# Designing a nanobody against a YokE-like PH domain

## The starting design

The target was a YokE-like PH domain-containing protein from Spirochaetota, and the sequence used may be just one domain of it.

Target sequence: MDASVEAFWAGFEKETGEKALCRTMGQYFPSPKDRSDWGLLVLSPSGLRFRKTPSENWFASIFKASSSAVPSRSEDDLVIPYSSINRISLPPKKFLDFLFGTPFCAFTVSYQHDGKEKEARFAADPKSDILARLHASIQAQ

Starting nanobody (VHH): QVQLVESGGGLVQVGGSLRLSCVVSGSVSDNSIMGWYRQAPGKRREMVADILSSGAAFYAGSVKGRFTISRDNAKKTSYLQMNNVKPEDTGVYYCRLLSYDDYWGQGTQVTVSS

Folding the sequences together gives this model.
């Protein structure tokens, strides 16, 4: 167990005011034409949070530079309360997509925000249980 | 058109075992999640177990160590092995599938008798 990693998440939980029950690196797709953003996917008691990071390996890189590590903080986090989620869906996975080596599981969250239905497209590490836990959490609403 | 058909429900004595099955007809995503939920009279529907297409499984605390979820991806089938059942396991058990959309079965009754 890495004490630096524990301290980062303790700070994250203090900043957000909620436990980080499930957390992984992932991607967010702002539109079909844009490059994905890398970031932290986090499940908390109230919802799903995505915090953009500068790169895929940002999280690991900040713990190698112990004296210069700066905790990530962004007021632009995407926060999706479970109560706002209408559905989750999985896109069709083509064989060619698998051959191009993306190891991440893509999913779409349809949710209400300011009276409008929105979609957020993510990809999560397939070793993470975040999708299964998200799926279970929205049923309770 | 996706349909989920549960089977295997019924009467089981306290401490006994029962195996539920859910067969999916139609197209299923490679990244799908199959699950079992249950609802007792007067209570909210609760998660019992989920299983990813990889075989990774997740359980409610109340059933951990007694129930086992498994899946056969080729048959598009999930199974819930219920062992050492207790009266509080009584309820309607629903199969759930997260695939291209979120689907539910019609439910199968499980009744645990003394």
């Amino acid at each position: 167990m890495d004490a630096s990693v524990e301290a980062f998440w303790a700070g994250f939980e203090k900043e957000t005011g909620e436990k980080a029950l499930c957390r992984t690196m992932g991607q967010y797709f702002p539109s079909p034409k844009d490059r994905s953003d890398w970031g932290l996917l986090v499940l908390s008691p109230s919802g799903l949070r995505f915090r953009k990071t500068p790169s895929e390996n940002w999280f690991a890189s900040i713990f190698k530079a112990s004296s210069s590590a700066v905790p990530s903080r962004s007021e632009d986090d995407l926060v999706i309360p479970y109560s706002s989620i209408n559905r989750i869906s999985l896109p069709p996975k083509k064989f060619l997509d698998f051959l191009f080596g993306t190891p991440f599981c893509a999913f779409t969250v349809s949710y209400q925000h300011d009276g409008k239905e929105k979609e957020a497209r993510f990809a999560a590490d397939p070793k993470s249980d975040i999708l299964a836990r998200l799926h279970a959490s929205i049923q309770a609403q | 058109q996706v349909q989920l058909v549960e089977s295997g429900g019924g009467l089981v004595q306290v401490g006994g075992s029962l195996r539920l099955s859910c067969v999916v007809s139609g197209s299923v995503s490679d990244n799908s999640i199959m699950g079992w939920y249950r609802q007792a009279p007067g209570k909210r529907r609760e998660m019992v177990a989920d299983i990813l297409s990889s075989g990774a499984a997740f359980y409610a605390g109340s059933v951990k160590g007694r129930f086992t979820i498994s899946r056969d991806n080729a048959k598009k089938t999930s199974y819930l092995q219920m062992n050492n059942v207790k009266p509080e396991d009584t309820g309607v058990y629903y199969c759930r599938l997260l695939s291209y959309d979120d689907y539910w079965g019609q439910g199968t009754q499980v009744t645990v008798s003394s």

Every structure and binding effect described here was computed, and none was measured. Residues are numbered sequentially along each chain, with no antibody numbering scheme.

The starting design could not be placed on the target with confidence, so it had no dependable contacts. It served as the first working design. Each candidate was made from the working design of the moment and compared with it.

## Across the three CDR loops

Candidate 1 combined N31F in the binder's CDR1 with L52F in CDR2. All told, it was predicted to bind the target more weakly. Both mutations added aromatic rings, which generally need a hydrophobic surface of matching shape. The pose remained uncertain, so no particular contact explained the decline.

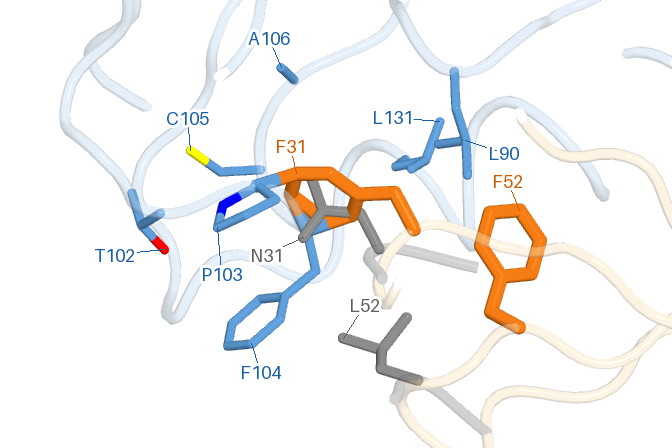
N31F+L52F near target L90, F104 and L131, with old side chains in gray, new ones in orange and target residues in blue. Only one of the repeated predictions is pictured each time, with dashes for its possible hydrogen bonds; the discussion ignores those that don't recur across predictions.

Candidate 2, D30N+L98K+Y100H, was expected to show weaker binding than the working design. It removed a negative charge from CDR1, while CDR3 gained a lysine in place of a leucine and a smaller, more polar ring. Neither version had a reliable pose from which to work out the cause.

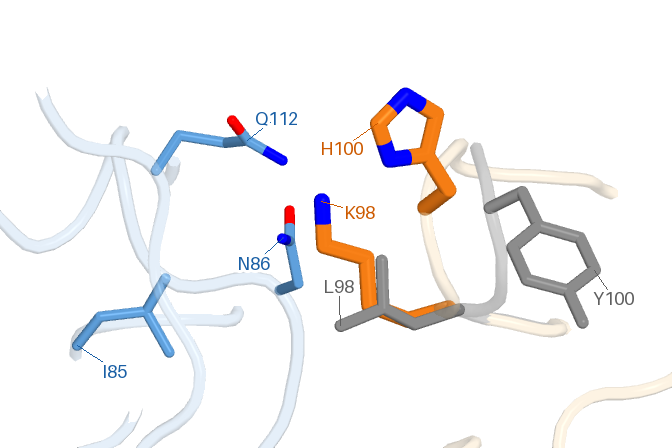
L98K and Y100H near target I85, N86 and Q112, with the old binder laid onto the new pose.

For candidate 3, S29T+S32D+I33Y, computed binding was lower. These mutations gave CDR1 an extra methyl group, a negative charge and a large phenol ring. The nanobody still found no well-defined position, and the three effects could not be separated.

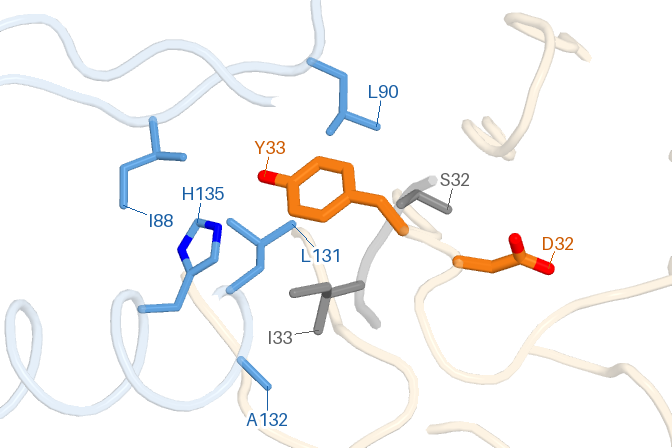
I33Y and S32D with target I88, L90, L131, A132 and H135.

Candidate 4, N31Q+L98Y, was a predicted regression from the working design. It lengthened an amide in CDR1 and replaced an aliphatic side chain in CDR3 with an aromatic one. Again there were no trustworthy contacts to interpret.

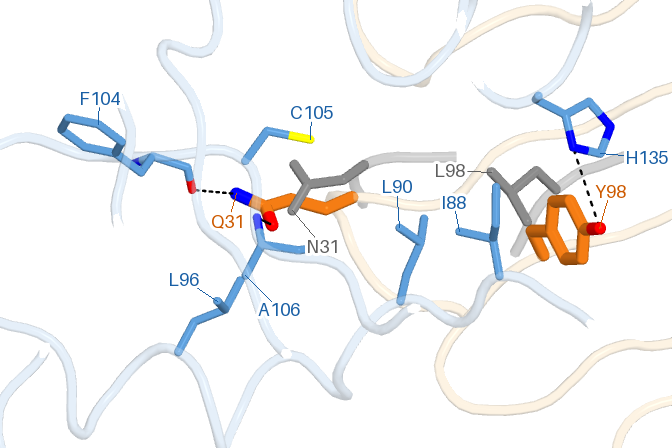
N31Q+L98Y near target I88, L90, F104 and H135.

Candidate 5, L52F+R96I, was modelled as a weaker binder overall. It enlarged a CDR2 side chain and traded a positive charge at the base of CDR3 for a branched hydrophobe. With the pose unresolved, neither mutation could be singled out, and the starting sequence remained the working design.

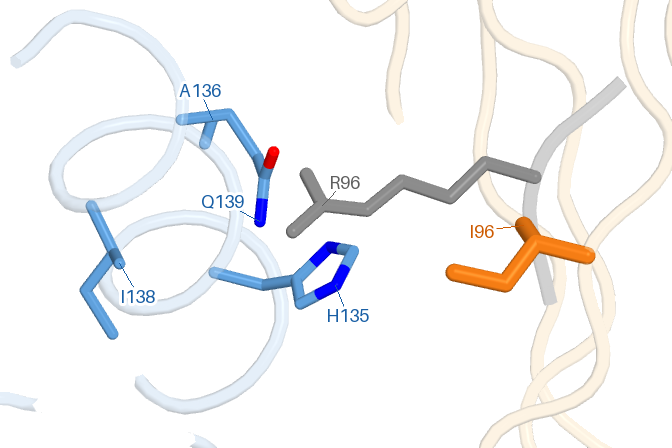
R96I with target H135, A136, I138 and Q139.

## CDR2 position 58 and the neighboring loops

Candidate 6, S29W+F58I+Y100R, was expected to bind more strongly than the working design. The model now gave a confident pose. Binder I58 in CDR2 rested against target D129, A132 and R133, along a helix, while R100 in CDR3 made a backbone hydrogen bond to target strand residue S89. W29 had no consistent contact.

A compact hydrophobe may suit the shallow surface around an alanine such as A132, although nothing isolated F58I from the other mutations. All three were carried forward.

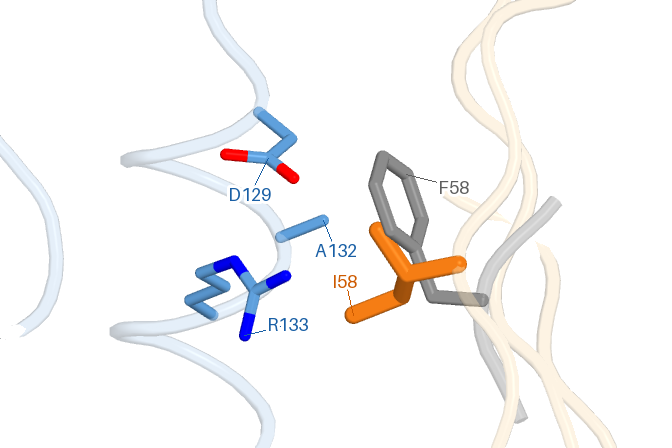
F58I with target D129, A132 and R133.

For candidate 7, S32N+I58D, predicted binding was far lower, and the pose became uncertain again. Binder S32 had only grazed target L90, whereas I58 had packed against the helix. An aspartate there would give up hydrophobic contact and bring a negative charge close to target D129. That was a plausible cause, though S32N may have contributed.

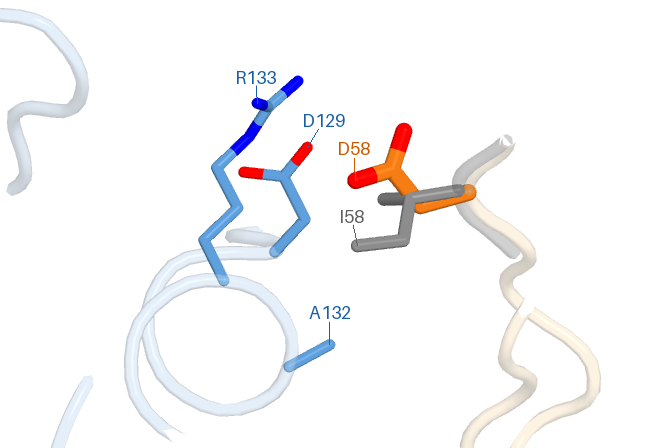
I58D with target D129, A132 and R133, the variant laid onto the earlier design's pose.

Candidate 8, N31W+S32I+S99I, was a large computed regression, with no dependable pose. Binder N31 had lain against target L90 and K93 and hydrogen-bonded to the backbone of P91. Binder S99 had shared a main-chain hydrogen bond with target L90, which S32 touched lightly. Three larger hydrophobic side chains may have crowded this loop, and tryptophan could hardly have reproduced the small amide's bonding geometry.

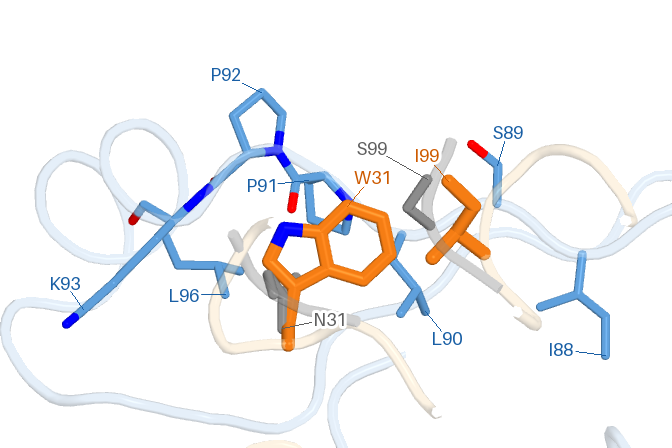
N31W and S99I beside target S89, L90, P91 and K93, the variant laid onto the earlier design's pose.

All told, candidate 9, R100Y+D102I, was predicted to bind much more weakly. It could no longer be placed reliably. Binder D102 had hydrogen-bonded to target H135, which an isoleucine side chain cannot do. R100 had reached target S89 through a backbone bond, so the effect of restoring tyrosine was harder to read. Either mutation could have mattered.

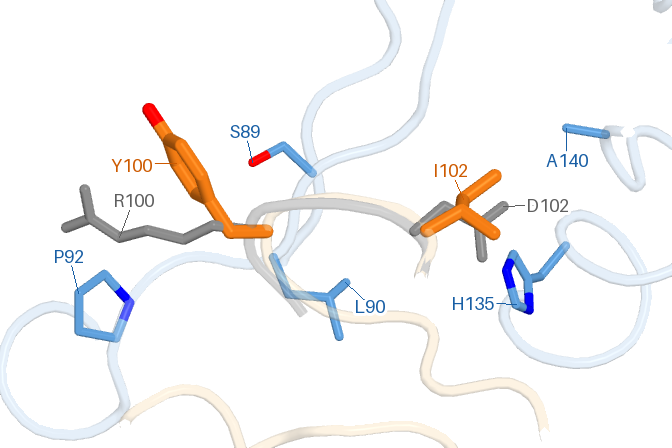
R100Y+D102I near target S89, L90 and H135, the variant laid onto the earlier design's pose.

## CDR2 and the base of CDR3

Candidate 10, I33V+L52F, was expected to show far weaker binding than the working design. Binder I33 had packed against target L131 and binder L52 against A132, but the variant had no convincing pose. Valine may have fallen short of the helix, or phenylalanine may have been too bulky beside it. L52F had also appeared in two earlier setbacks, though never alone.

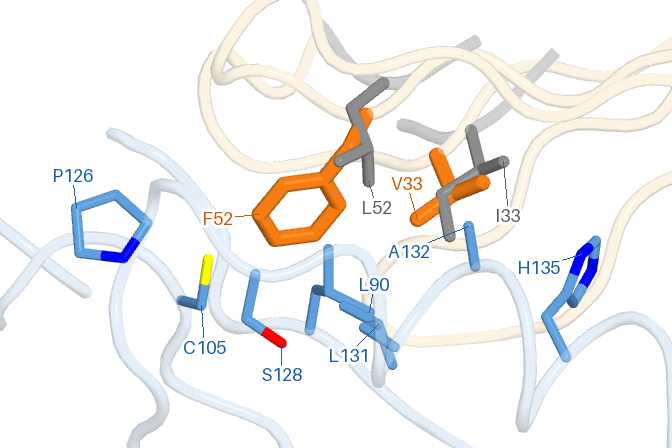
I33V+L52F near target L90, L131, A132 and H135.

For candidate 11, L52I+L98V, modelled binding was higher. Binder L52 had contacted target A132, and I52 reached L131 as well. The shorter V98 only brushed target I88, L90 and H135, where leucine had packed.

Elsewhere, binder I33 gained contact with target L90 and binder A56 with D129. Binder I58 exchanged target D129 for A136, and binder R96 lost its hydrogen bonds to H135. These mixed shifts suggested a small resettling of the interface without clearly explaining the gain. Both mutations entered the working design.

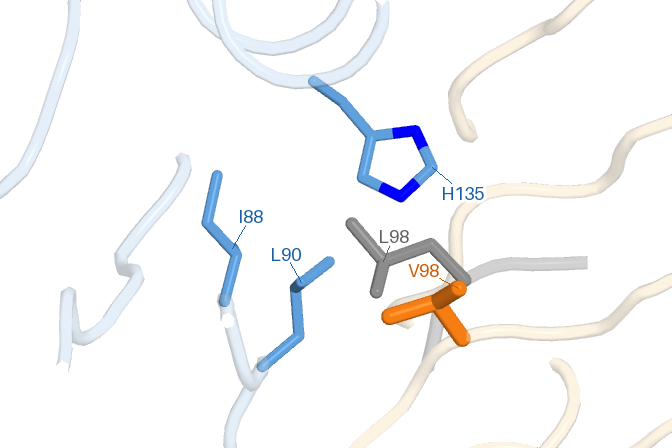
L98V with target I88, L90 and H135.

Candidate 12, A56R+R96I, was a predicted improvement on the working design. Binder A56 had simply rested against target D129. Arginine kept that contact, lay along target K127 and hydrogen-bonded to its backbone. A long, positively charged donor plausibly suited this loop next to an acidic residue.

At binder position 96, a hydrogen bond to target Q139 gave way to packing on H135. Binder Y37 also settled against H135, and binder I58 returned to D129 from A136, while I52 lost L131. R96I had been part of the weaker candidate 5, so its value may have depended on context. The pair was kept.

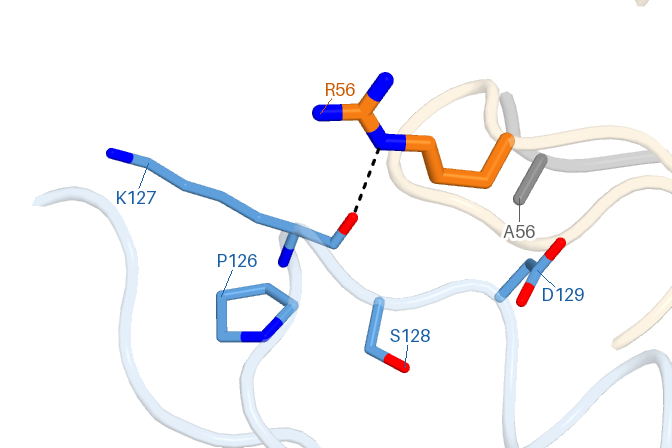
A56R with target P126, K127, S128 and D129.

Candidate 13, R56I+S99L, was computed to bind far more weakly overall, and its pose was unreliable. Isoleucine could not replace binder R56's hydrogen bond to the target K127 backbone, or its charge near D129. Binder S99 had bonded to target L90 through the main chain, which leucine could do in principle. As in candidate 8, however, a bulky hydrophobe may have fitted poorly there.

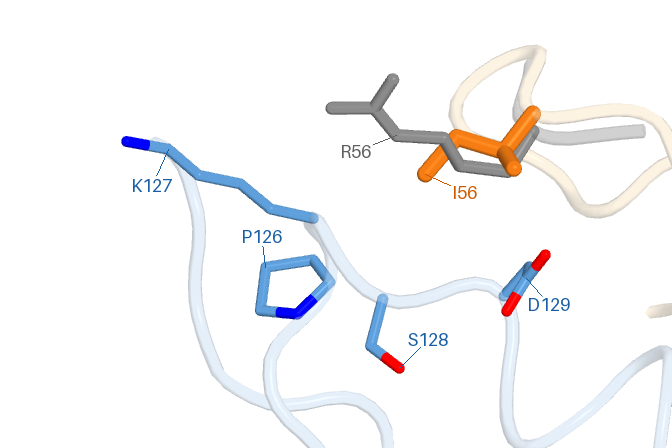
R56I with target P126, K127, S128 and D129, the variant laid onto the earlier design's pose.

## The CDR1 and CDR3 sides of the interface

Candidate 14, N31Q+S32A+R56Y, was expected to show much weaker binding than the working design. No well-defined pose survived. Binder N31 had hydrogen-bonded to the backbones of target P91 and A106, and glutamine's extra methylene may have misplaced the amide. S32A altered a marginal contact with target L90, while R56Y removed the arginine beside target K127 and D129. The blame could not be apportioned.

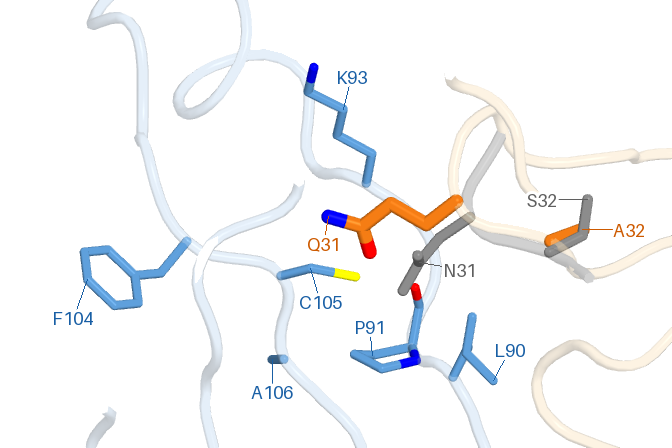
N31Q and S32A near target L90, P91, K93 and A106.

For candidate 15, D50V+I52L+V98L+D102E, predicted binding was higher. Binder D102 had by then been making only faint contact with target I88 and Q139. The longer glutamate packed against H135 and hydrogen-bonded to both H135 and Q139, perhaps compensating for the H135 bond lost with binder D50. V50 merely skimmed target A132.

Both original leucines returned. Binder L98 packed on target I88 and L90, where V98 had leaned on H135, and L52 made no lasting contact, where I52 had met A132. Binder W29 now lay against target L90 and P91, and Y37 bonded to the A136 backbone. Binder I33 lost H135, and I58 lost R133. All four mutations were retained, with none individually credited.

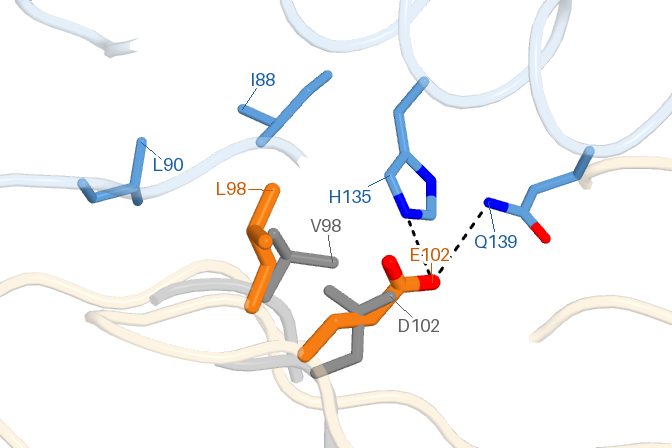
V98L and D102E with target I88, L90, H135 and Q139.

Candidate 16, S99D+E102T, was a computed improvement on the working design. Binder D99 preserved the main-chain hydrogen bond with target L90. T102 still bonded to target H135, but gave up glutamate's packing there and its bond to Q139.

Binder D101 gained contact with target R87, while the bonds from binder D30 to target K93 and from R100 to S89 disappeared. Moving a negative charge along CDR3 may have suited the target's nearby basic residues, but the contacts did not clearly account for the gain. Both mutations were carried forward.

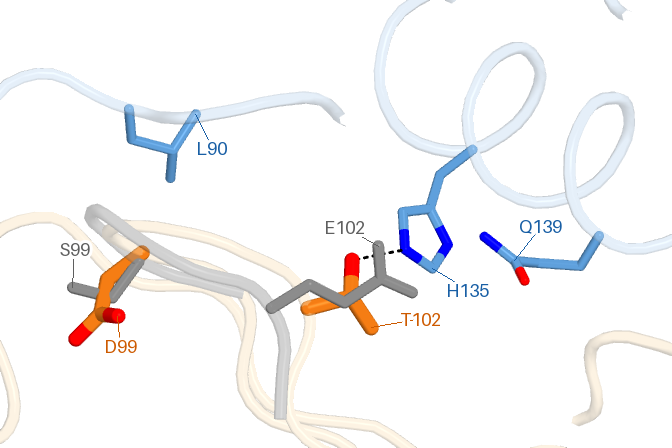
S99D+E102T with target L90, H135 and Q139.

## The complete interface

Candidate 16 was the best design overall, with a confidently modelled interface and far stronger predicted binding than the start. Its net mutations were S29W+D50V+A56R+F58I+R96I+S99D+Y100R+D102T.

Final sequence: QVQLVESGGGLVQVGGSLRLSCVVSGSVWDNSIMGWYRQAPGKRREMVAVILSSGRAIYAGSVKGRFTISRDNAKKTSYLQMNNVKPEDTGVYYCILLDRDTYWGQGTQVTVSS

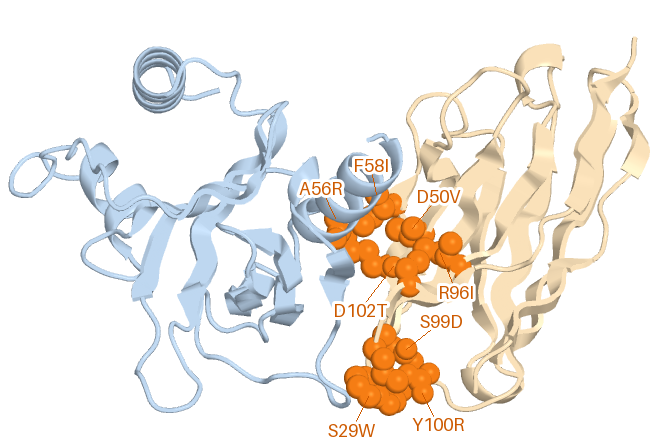
The whole final complex, with the target in pale blue, the binder in pale orange and side chains that differ from the start as orange spheres.

## What the target wants from a binder

Mutations always came in groups, so preferences at single positions remain inferences.

Around the target's L90 loop, the predictions favored hydrophobic cover with well-placed hydrogen bonds. Binder W29 lay over L90, P91 and P92, I33 bridged L90 and L131, and L98 covered I88 and L90, although valine also served at 98. The short amide of binder N31 bonded to the P91 backbone. Small polar residues, serine or aspartate, suited binder position 99, whose main chain paired with L90.

At the start of the target helix, the predictions favored isoleucine at binder position 58, against D129 and A132, and arginine at 56. That arginine ended up bonding to the backbone from P126 to S128 and forming a salt bridge with D129. Further along, target H135 suited a hydrogen-bonding partner at binder position 102, where aspartate, glutamate and threonine all served. The binder's framework completed the interface: Y37 met H135, A136 and Q139, M47 packed on A136, W104 packed on Q139, and R44 bonded to the A140 backbone.

The predictions argued against replacing binder N31, S32 or R56, since every candidate that did so fared worse. They also disfavored candidates carrying phenylalanine at 52, aspartate at 58, bulky hydrophobes at 99, lysine or tyrosine at 98, or isoleucine at 102.